# Mutating a nanobody against a Leptospiraceae nucleotidyltransferase domain

The target was a nucleotidyltransferase domain-containing protein from a Leptospiraceae bacterium, possibly a single domain of it.

Target sequence: MIIQEIQNIIYKKQDEIQILCQKYHIESLRIFGSAIRKDFTMNSDIDLLVEFKKEKIPGFIGFIKIQNEISKIFERHVDLNTPEDLHDFFKEKVNKEAERIYVAA

The binder was a 125-residue nanobody, numbered here sequentially rather than by an antibody scheme.

Starting sequence: QVQLVETGGGLVQAGGSLRLSCAASGRTVSGYRMAWFRQAPGTEREFVALINPDGSTKYADSVKGRFVISRDNDKNMAYLQMNSLKSEDTAIYYCGADLLINPALARRADVYDYWGQGTQVTVSS

Here is the predicted structure of the unmutated complex.
């Protein structure tokens, strides 16, 4: 039920997500965590895993700007992560469960 | 996690018809793009058809006018109606699902996160 709401937002906002990803030179964007499991609640953050094109990685302020813009699209807080941000213990679990919502053409 | 199971494959004479079903479980897939791909021996998986959450569809040129993809979100199912079958349609047919929003990549097998085990379709002349 809540997971279906996230599916619906992704499809409904697909143009906005695509424009944002192109604007910030995102190579891929994946969703994971509670948003794709049954334990998602109204207070849950949406966990996204972002990979930027080579030599296009933003600085800290730019990264927070992207996180804020994506959060507006999803109408809730998005916790934006890079592969380097993930603890080694969680990397395999995240890679196994993460679902792609954007990949650069 | 989403599990996909294909059914409906079999042996059919050229010119005949088959209907494939893809049952999804573990999660509702109404917001996912659903697709059928196929793989003949010695080849890569090739795109056959897809259906978006809004019901819009796309087909490979080789199957246009013969195959119809559909979905039933209440039953968490996708279907592939295959008519006027040719020997060239012989393959293992796979159902796939993803949330990918970039339609330019929807025909690539490597962007789909979930796959069924496949169902064999054999078209005899």
């Amino acid at each position: 039920m809540i997971i279906q709401e996230i599916q619906n937002i992704i499809y409904k906002k697909q143009d906005e997500i695509q424009i944002l990803c192109q604007k910030y030179h995102i190579e891929s964007l994946r969703i994971f965590g509670s948003a794709i499991r049954k334990d998602f609640t109204m207070n849950s953050d949406i966990d996204l895993l972002v990979e930027f094109k080579k030599e296009k990685i933003p600085g800290f302020i730019g990264f927070i700007k992207i996180q804020n813009e994506i959060s507006k699209i999803f109408e809730r807080h998005v916790d934006l992560n890079t592969p380097e941000d993930l603890h080694d213990f969680f990397k395999e679990k995240v890679n196994k469960e993460a679902e792609r919502i954007y990949v650069a053409a | 996690q989403v599990q996909l199971v294909e059914t409906g494959g079999g042996l059919v004479q050229a010119g005949g018809s088959l209907r494939l079903s893809c049952a999804a479980s573990g999660r509702t897939v109404s917001g996912y793009r659903m697709a059928w791909f196929r793989q003949a021996p010695g080849t890569e998986r090739e795109f056959v058809a897809l259906i978006n959450p809004d019901g819009s569809t796309k087909y490979a040129d080789s199957v246009k006018g013969r195959f119809v993809i559909s979905r039933d979100n209440d039953k968490n199912m996708a279907y592939l109606q295959m008519n006027s079958l040719k020997s060239e349609d012989t393959a293992i047919y796979y159902c796939g699902a993803d949330l990918l929003i970039n339609p330019a990549l929807a025909r690539r097998a490597d962007v789909y996160d979930y796959w069924g085990q496949g169902t064999q379709v054999t078209v005899s002349s």

The target's site combined a helical face, including Gln4, Gln7, Tyr11, Gln14 and Gln18, with a strand running from Glu99 to Val103. In the starting design, the binder's CDR1 reached the early part of the helix and Glu99, CDR2 covered Tyr11, and CDR3 lay against both strand and helix. All structures and effects on binding were computed with a model, not measured.

## 1. D98T

With D98T, the modelled interaction got much stronger. The binder's Asp98, in CDR3, had no steady contact with the target, and threonine only brushed the target's Arg100. Nearby, the binder's Leu100 gained packing against Arg100, and its Ile101 against the target's Ile101. Replacing a charge with a small, branched side chain may have helped the loop settle onto the strand. This mutant became the best design so far.

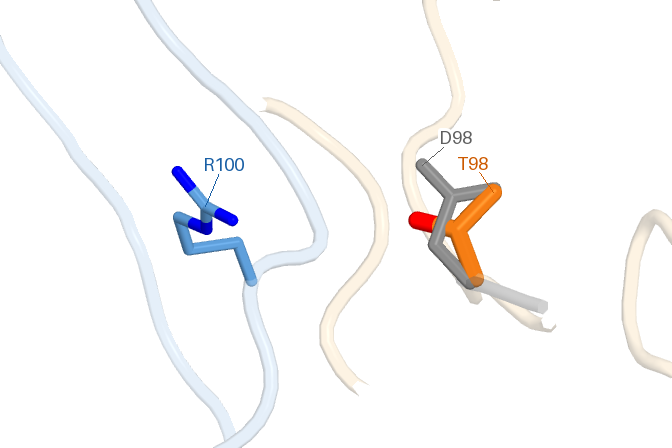
D98T beside the target's Arg100, with the old side chain in gray, the new one in orange and target residues in blue. Throughout, dashed lines are the polar contacts of just the one model drawn; the description keeps to bonds found in a majority of the models.

## 2. R27K/L100W

The R27K/L100W mutant ranked far below the best design so far. In CDR1, Arg27 had packed against the target's Ile2 and formed a salt bridge with Glu99. In CDR3, Leu100 had lain along the target's strand, pairing backbones with Arg100. The model could not place the mutant reliably. Lysine's shorter reach or tryptophan's bulk could have been responsible, and neither mutation was kept.

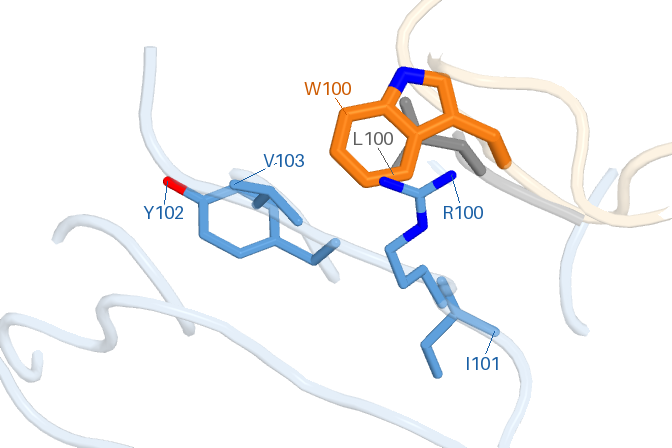
L100W with the target's Arg100, Ile101, Tyr102 and Val103.

## 3. R27H/T98R

R27H/T98R was strongly disfavored by the calculation and was dropped. Again, no dependable complex emerged. Histidine, shorter and mostly uncharged, would be a poor substitute in Arg27's salt bridge to the target's Glu99. Arginine at binder position 98 would also bring positive charge near the target's Arg100, which threonine had only grazed. Either could have disturbed the fit.

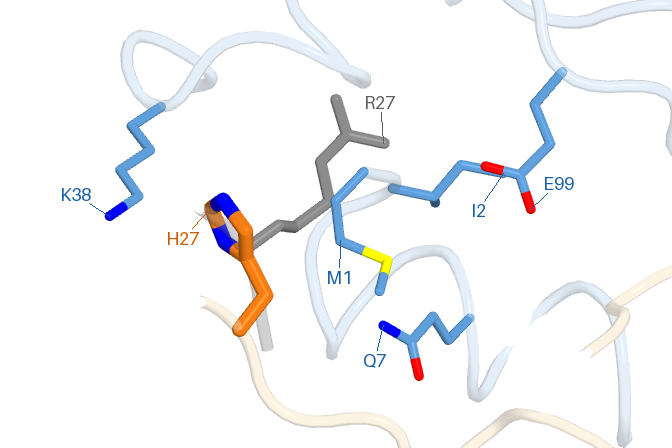
R27H with the target's Met1, Ile2, Gln7, Lys38 and Glu99.

## 4. I101V/R107T

By the model, the CDR3 mutant I101V/R107T was more likely to bind. Like isoleucine, Val101 packed against the target's Gln14, Ile17, Gln18, Ile101 and Tyr102 and paired backbones with the target's Ile101. It also added a backbone hydrogen bond to Gln18, though the binder's Leu100 lost some packing. Position 107 had no steady contact before or after. The smaller valine may have sat better between helix and strand, but its effect was not separated from that of R107T. Both were carried forward.

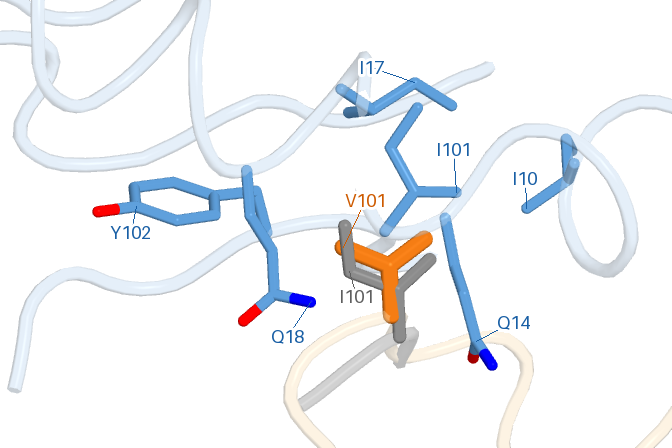
I101V among the target's Ile10, Gln14, Ile17, Gln18, Ile101 and Tyr102.

## 5. V29T/K58N

Adding V29T/K58N made the modelled interaction stronger. Position 29, in CDR1, skimmed the target's Gln7 as either residue, and position 58, in CDR2, made no lasting contact. Elsewhere, the binder's Arg33 gained a hydrogen bond to the target's Gln14, while its Asp110 lost a backbone hydrogen bond to Arg100. The benefit was presumably indirect and could not be assigned to either mutation. This became the best design so far.

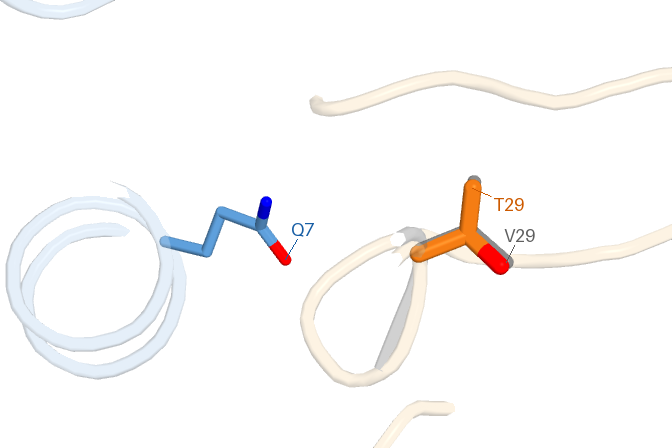
V29T next to the target's Gln7.

## 6. L99K/D110F

The calculation heavily disfavored L99K/D110F, both in CDR3. The binder's Leu99 had packed against the target's Gln7, Glu99 and Ile101, whereas Asp110 had only marginal contact with Arg100. The mutant's placement was too uncertain to assign new contacts. Burying lysine's charge in leucine's place is a plausible cause, although phenylalanine may have contributed. The pair was discarded.

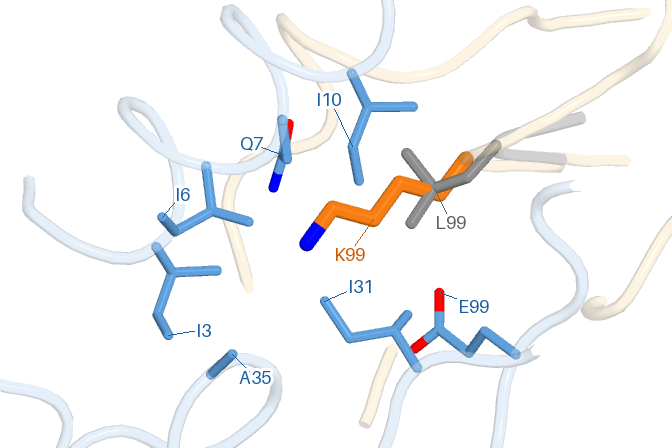
L99K, laid onto the earlier design's pose, with target residues including Ile3, Gln7, Ile10, Ile31 and Glu99.

## 7. N102Y

N102Y alone left the nanobody much less likely to bind, by the model. In CDR3, tyrosine retained Asn102's packing against the target's Gln18 and reached Ala105, which the binder's Leu105 now also packed against. Asp110 regained its bond to the target's Arg100. However, the binder's Val101 lost its hydrogen bond to Gln18, and Leu99 its packing on Glu99. The large ring may have shifted the loop, and asparagine was retained.

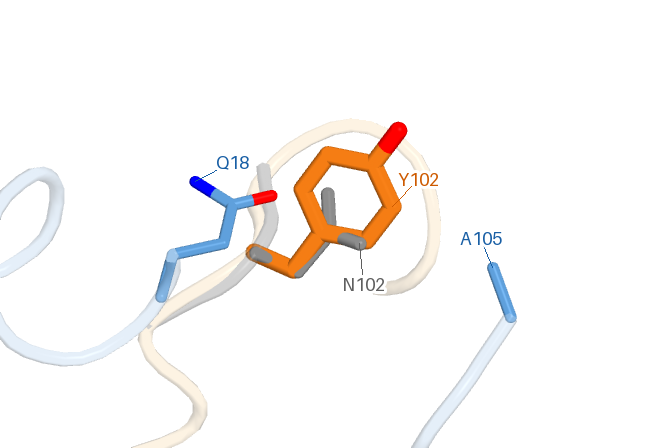
N102Y with the target's Gln18 and Ala105.

## 8. T98S/D113K

T98S/D113K ranked far lower and was set aside. Asp113, in CDR3, had formed a salt bridge with the target's Arg100 and a hydrogen bond to its backbone. Lysine gave up both, bonding instead to the backbones of the target's Lys96 and Ala98. Ser98 lost threonine's light touch on Arg100, and the binder's Arg33 lost its bond to Gln14. Reversing the charge opposite an arginine was the likelier cause, though it was not tested alone.

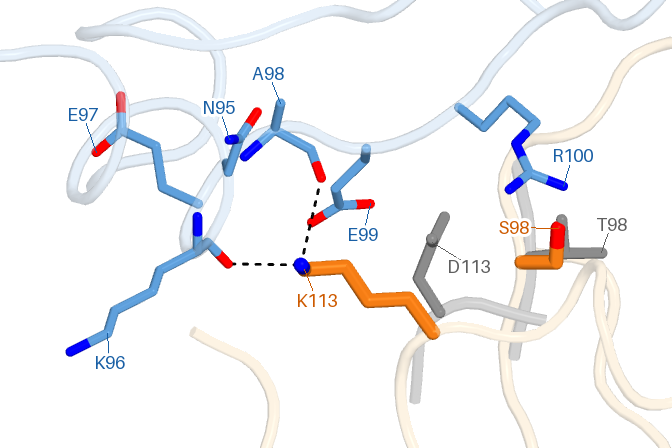
D113K and T98S with the target's Asn95 through Arg100.

## 9. R27E/Y112K

The modelled interaction got much weaker with R27E/Y112K. The binder's Arg27 had packed on the target's Ile3 and Ile36, bonded to the Ile36 backbone and formed a salt bridge with Glu99. Glutamate, which would repel Glu99, merely grazed the target's N-terminus and Lys38. In CDR3, Lys112 touched the target's Arg100 as lightly as tyrosine had, but placed a like charge beside it. New packing on the target's Met1 did not compensate, and neither mutation was kept.

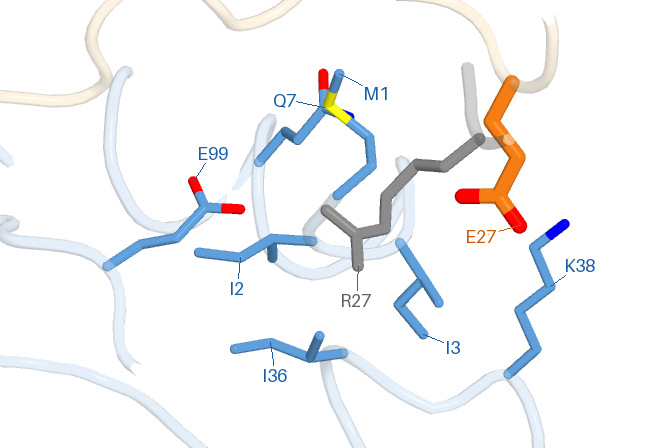
R27E with target residues including Met1, Ile3, Ile36, Lys38 and Glu99.

## 10. L100V/D110Q

The CDR3 mutant L100V/D110Q ranked lower than the best design so far. Leu100 had packed on the target's Tyr102 and Val103, but the shorter valine contacted Arg100 and Ile101 instead. Gln110 made a backbone hydrogen bond to Arg100, while the binder's Val101 lost its bond to Gln18 and Asp113 its packing on Glu99. Leucine's reach along the strand may have mattered, and the pair was not adopted.

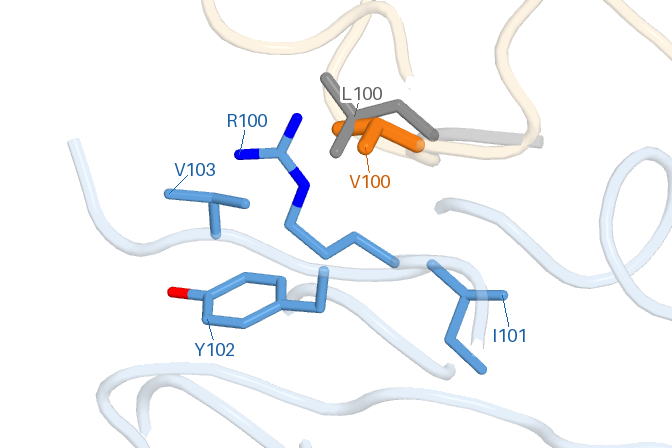
L100V against the target's Arg100 through Val103.

## 11. L99G/L100I

L99G/L100I was disfavored by the calculation. The binder's Ile100 packed along the target's strand from Arg100 to Val103, but Gly99 made only faint contacts where leucine had filled the space between Gln7, Glu99 and Ile101. The binder's Arg27 traded its salt bridge with Glu99 for contacts with Met1, and Val101 lost its bond to Gln18. Removing the side chain at position 99 probably left a gap and loosened CDR3. Both leucines stayed.

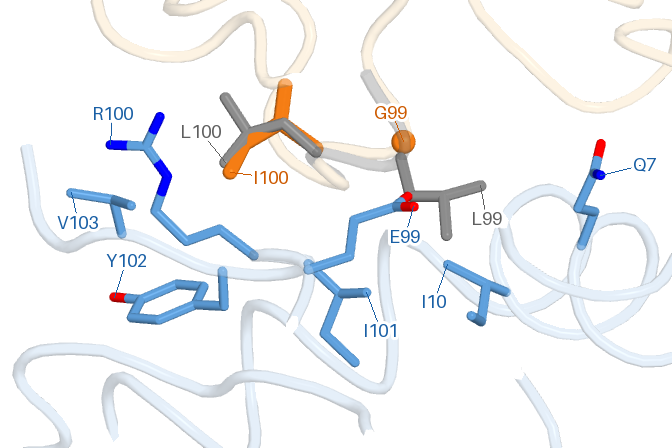
L100I and L99G with the target's Gln7, Ile10 and Glu99 through Val103.

## 12. P53G/N102S

By the model, P53G/N102S was far less likely to bind. Pro53, in CDR2, had packed against the target's Tyr11; glycine lost that contact, as did the neighboring Asn52. Ser102 scarcely reached the target's Gln18, where asparagine had packed, and the binder's Arg33 lost its bond to Gln14. Both mutations removed surface from the helix interface, and glycine may also have made CDR2 more flexible. Neither was carried forward.

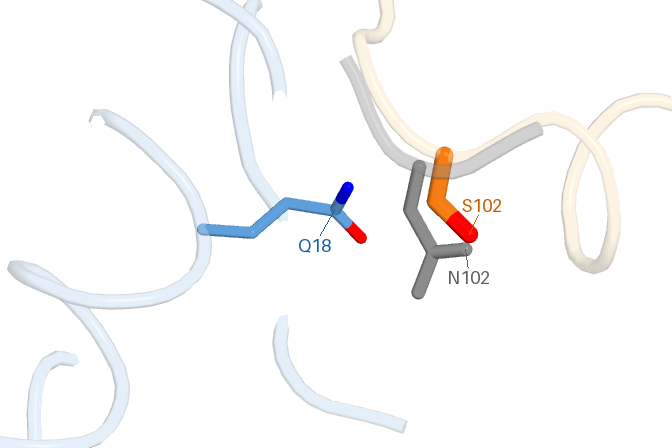
N102S near the target's Gln18.

## 13. Y112S

The single mutation Y112S ranked far lower. Tyr112, in CDR3, had barely met the target's Arg100, whereas serine formed a backbone hydrogen bond to it. The binder's Leu100 also gained packing on the target's Arg100 and Ile101. These contacts did not explain the decline. The aromatic ring may have supported the loop's own shape, and tyrosine was kept.

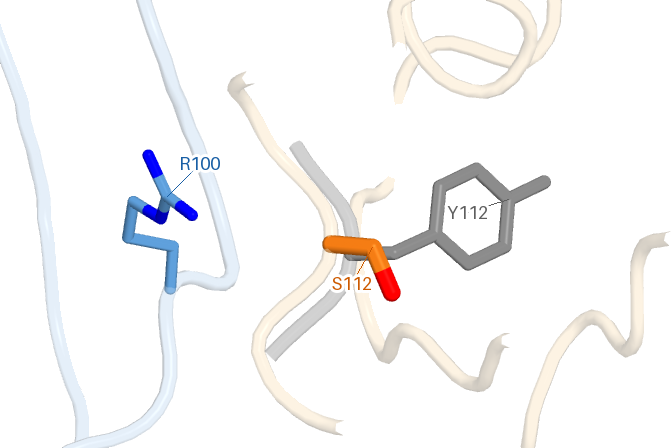
Y112S beside the target's Arg100.

## 14. L100F/L105R

With L100F/L105R, both in CDR3, the modelled interaction got weaker. Phe100 covered more of the target's strand than leucine had. Arg105 bonded to the backbone of the target's Val103, which Leu105 had only skimmed, and the binder's Asp110 and Tyr112 gained backbone bonds to Arg100. Yet the binder's Leu99 lost its packing on Glu99 and Ile101, and Val101 its bond to Gln18. The larger side chains may have displaced the loop's center. The mutant was dropped.

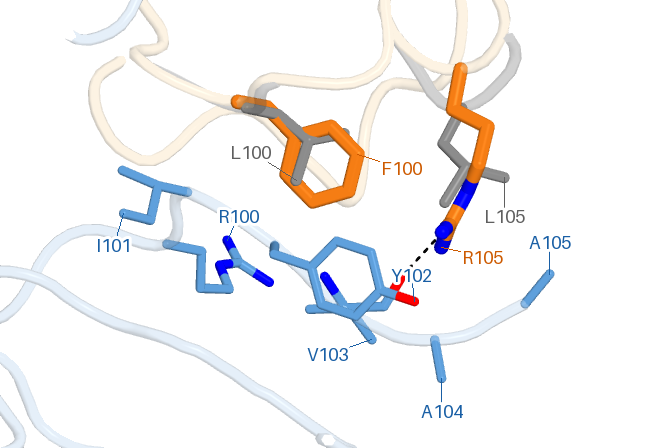
L100F and L105R along the target's Arg100 through Ala105.

## 15. S30Q/N52Y

S30Q/N52Y was strongly disfavored and was not retained. Gln30, in CDR1, kept serine's hydrogen bond to the target's Gln4, and Tyr52, in CDR2, packed on the target's Tyr11 as asparagine had. The binder's Val101 lost its bond to Gln18. The larger residues may have nudged the nanobody along the helix, but the contacts did little to explain so large a drop.

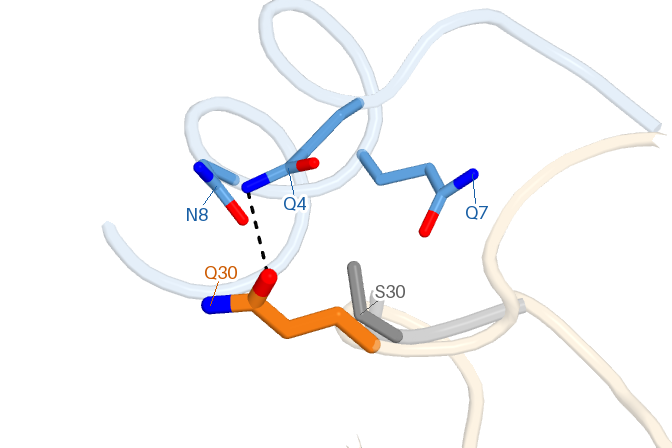
S30Q with the target's Gln4, Gln7 and Asn8.

## 16. T29S/D113E

The modelled interaction got much weaker with T29S/D113E. The binder's Glu113 preserved the salt bridge to the target's Arg100 but lost aspartate's hydrogen bond to its backbone. Ser29 packed on the target's Met1, whereas threonine had brushed Gln7, and the binder's Arg27 lost its salt bridge with Glu99. Side-chain length at position 113 may have mattered as well as charge, although a shift in CDR1 could also explain the result. Both mutations were discarded.

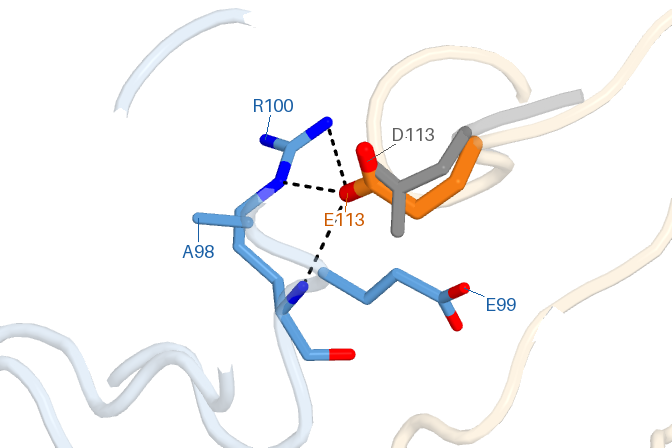
D113E with the target's Ala98, Glu99 and Arg100.

## What the predictions favored at this site

The best design overall was the fifth mutant, carrying V29T/K58N/D98T/I101V/R107T. It ranked far above the starting nanobody and had a confidently predicted interface.

Final sequence: QVQLVETGGGLVQAGGSLRLSCAASGRTTSGYRMAWFRQAPGTEREFVALINPDGSTNYADSVKGRFVISRDNDKNMAYLQMNSLKSEDTAIYYCGATLLVNPALATRADVYDYWGQGTQVTVSS

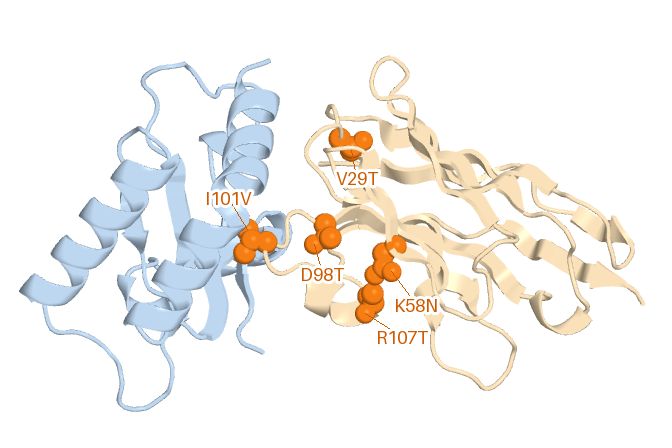
The final complex, with the target in pale blue, the binder in pale orange and side chains that differ from the start as orange spheres.

On the target's strand, the predictions favored complementary charges: the binder's Arg27 opposite Glu99, and its short, acidic Asp113 opposite Arg100. The binder's Tyr32 and Tyr114 added packing and hydrogen bonds at Glu99. Between strand and helix, the favored CDR3 side chains were aliphatic and moderate in size: leucines at 99 and 100, and valine at 101, whose backbone bonded to the target's Ile101 and Gln18.

Along the helix, the favored design used compact residues, with Thr28, Ser30 and Gly31 at the target's Gln4 and Gln7, Asn52, Pro53 and Asp54 around Tyr11, and Asn102 at Gln18. The longer Arg33 reached Gln14. The binder's Thr98 and Tyr112 mattered despite little direct contact, perhaps by shaping CDR3.

The predictions argued against reversing the charges at binder positions 27 and 113, putting charge or glycine at 99, replacing Leu100, enlarging or shrinking Asn102, and removing the ring at 112. Most of that evidence came from paired mutations, so individual preferences remain tentative. Extra peripheral contacts were not favored when they came at the expense of the central packing and salt bridges.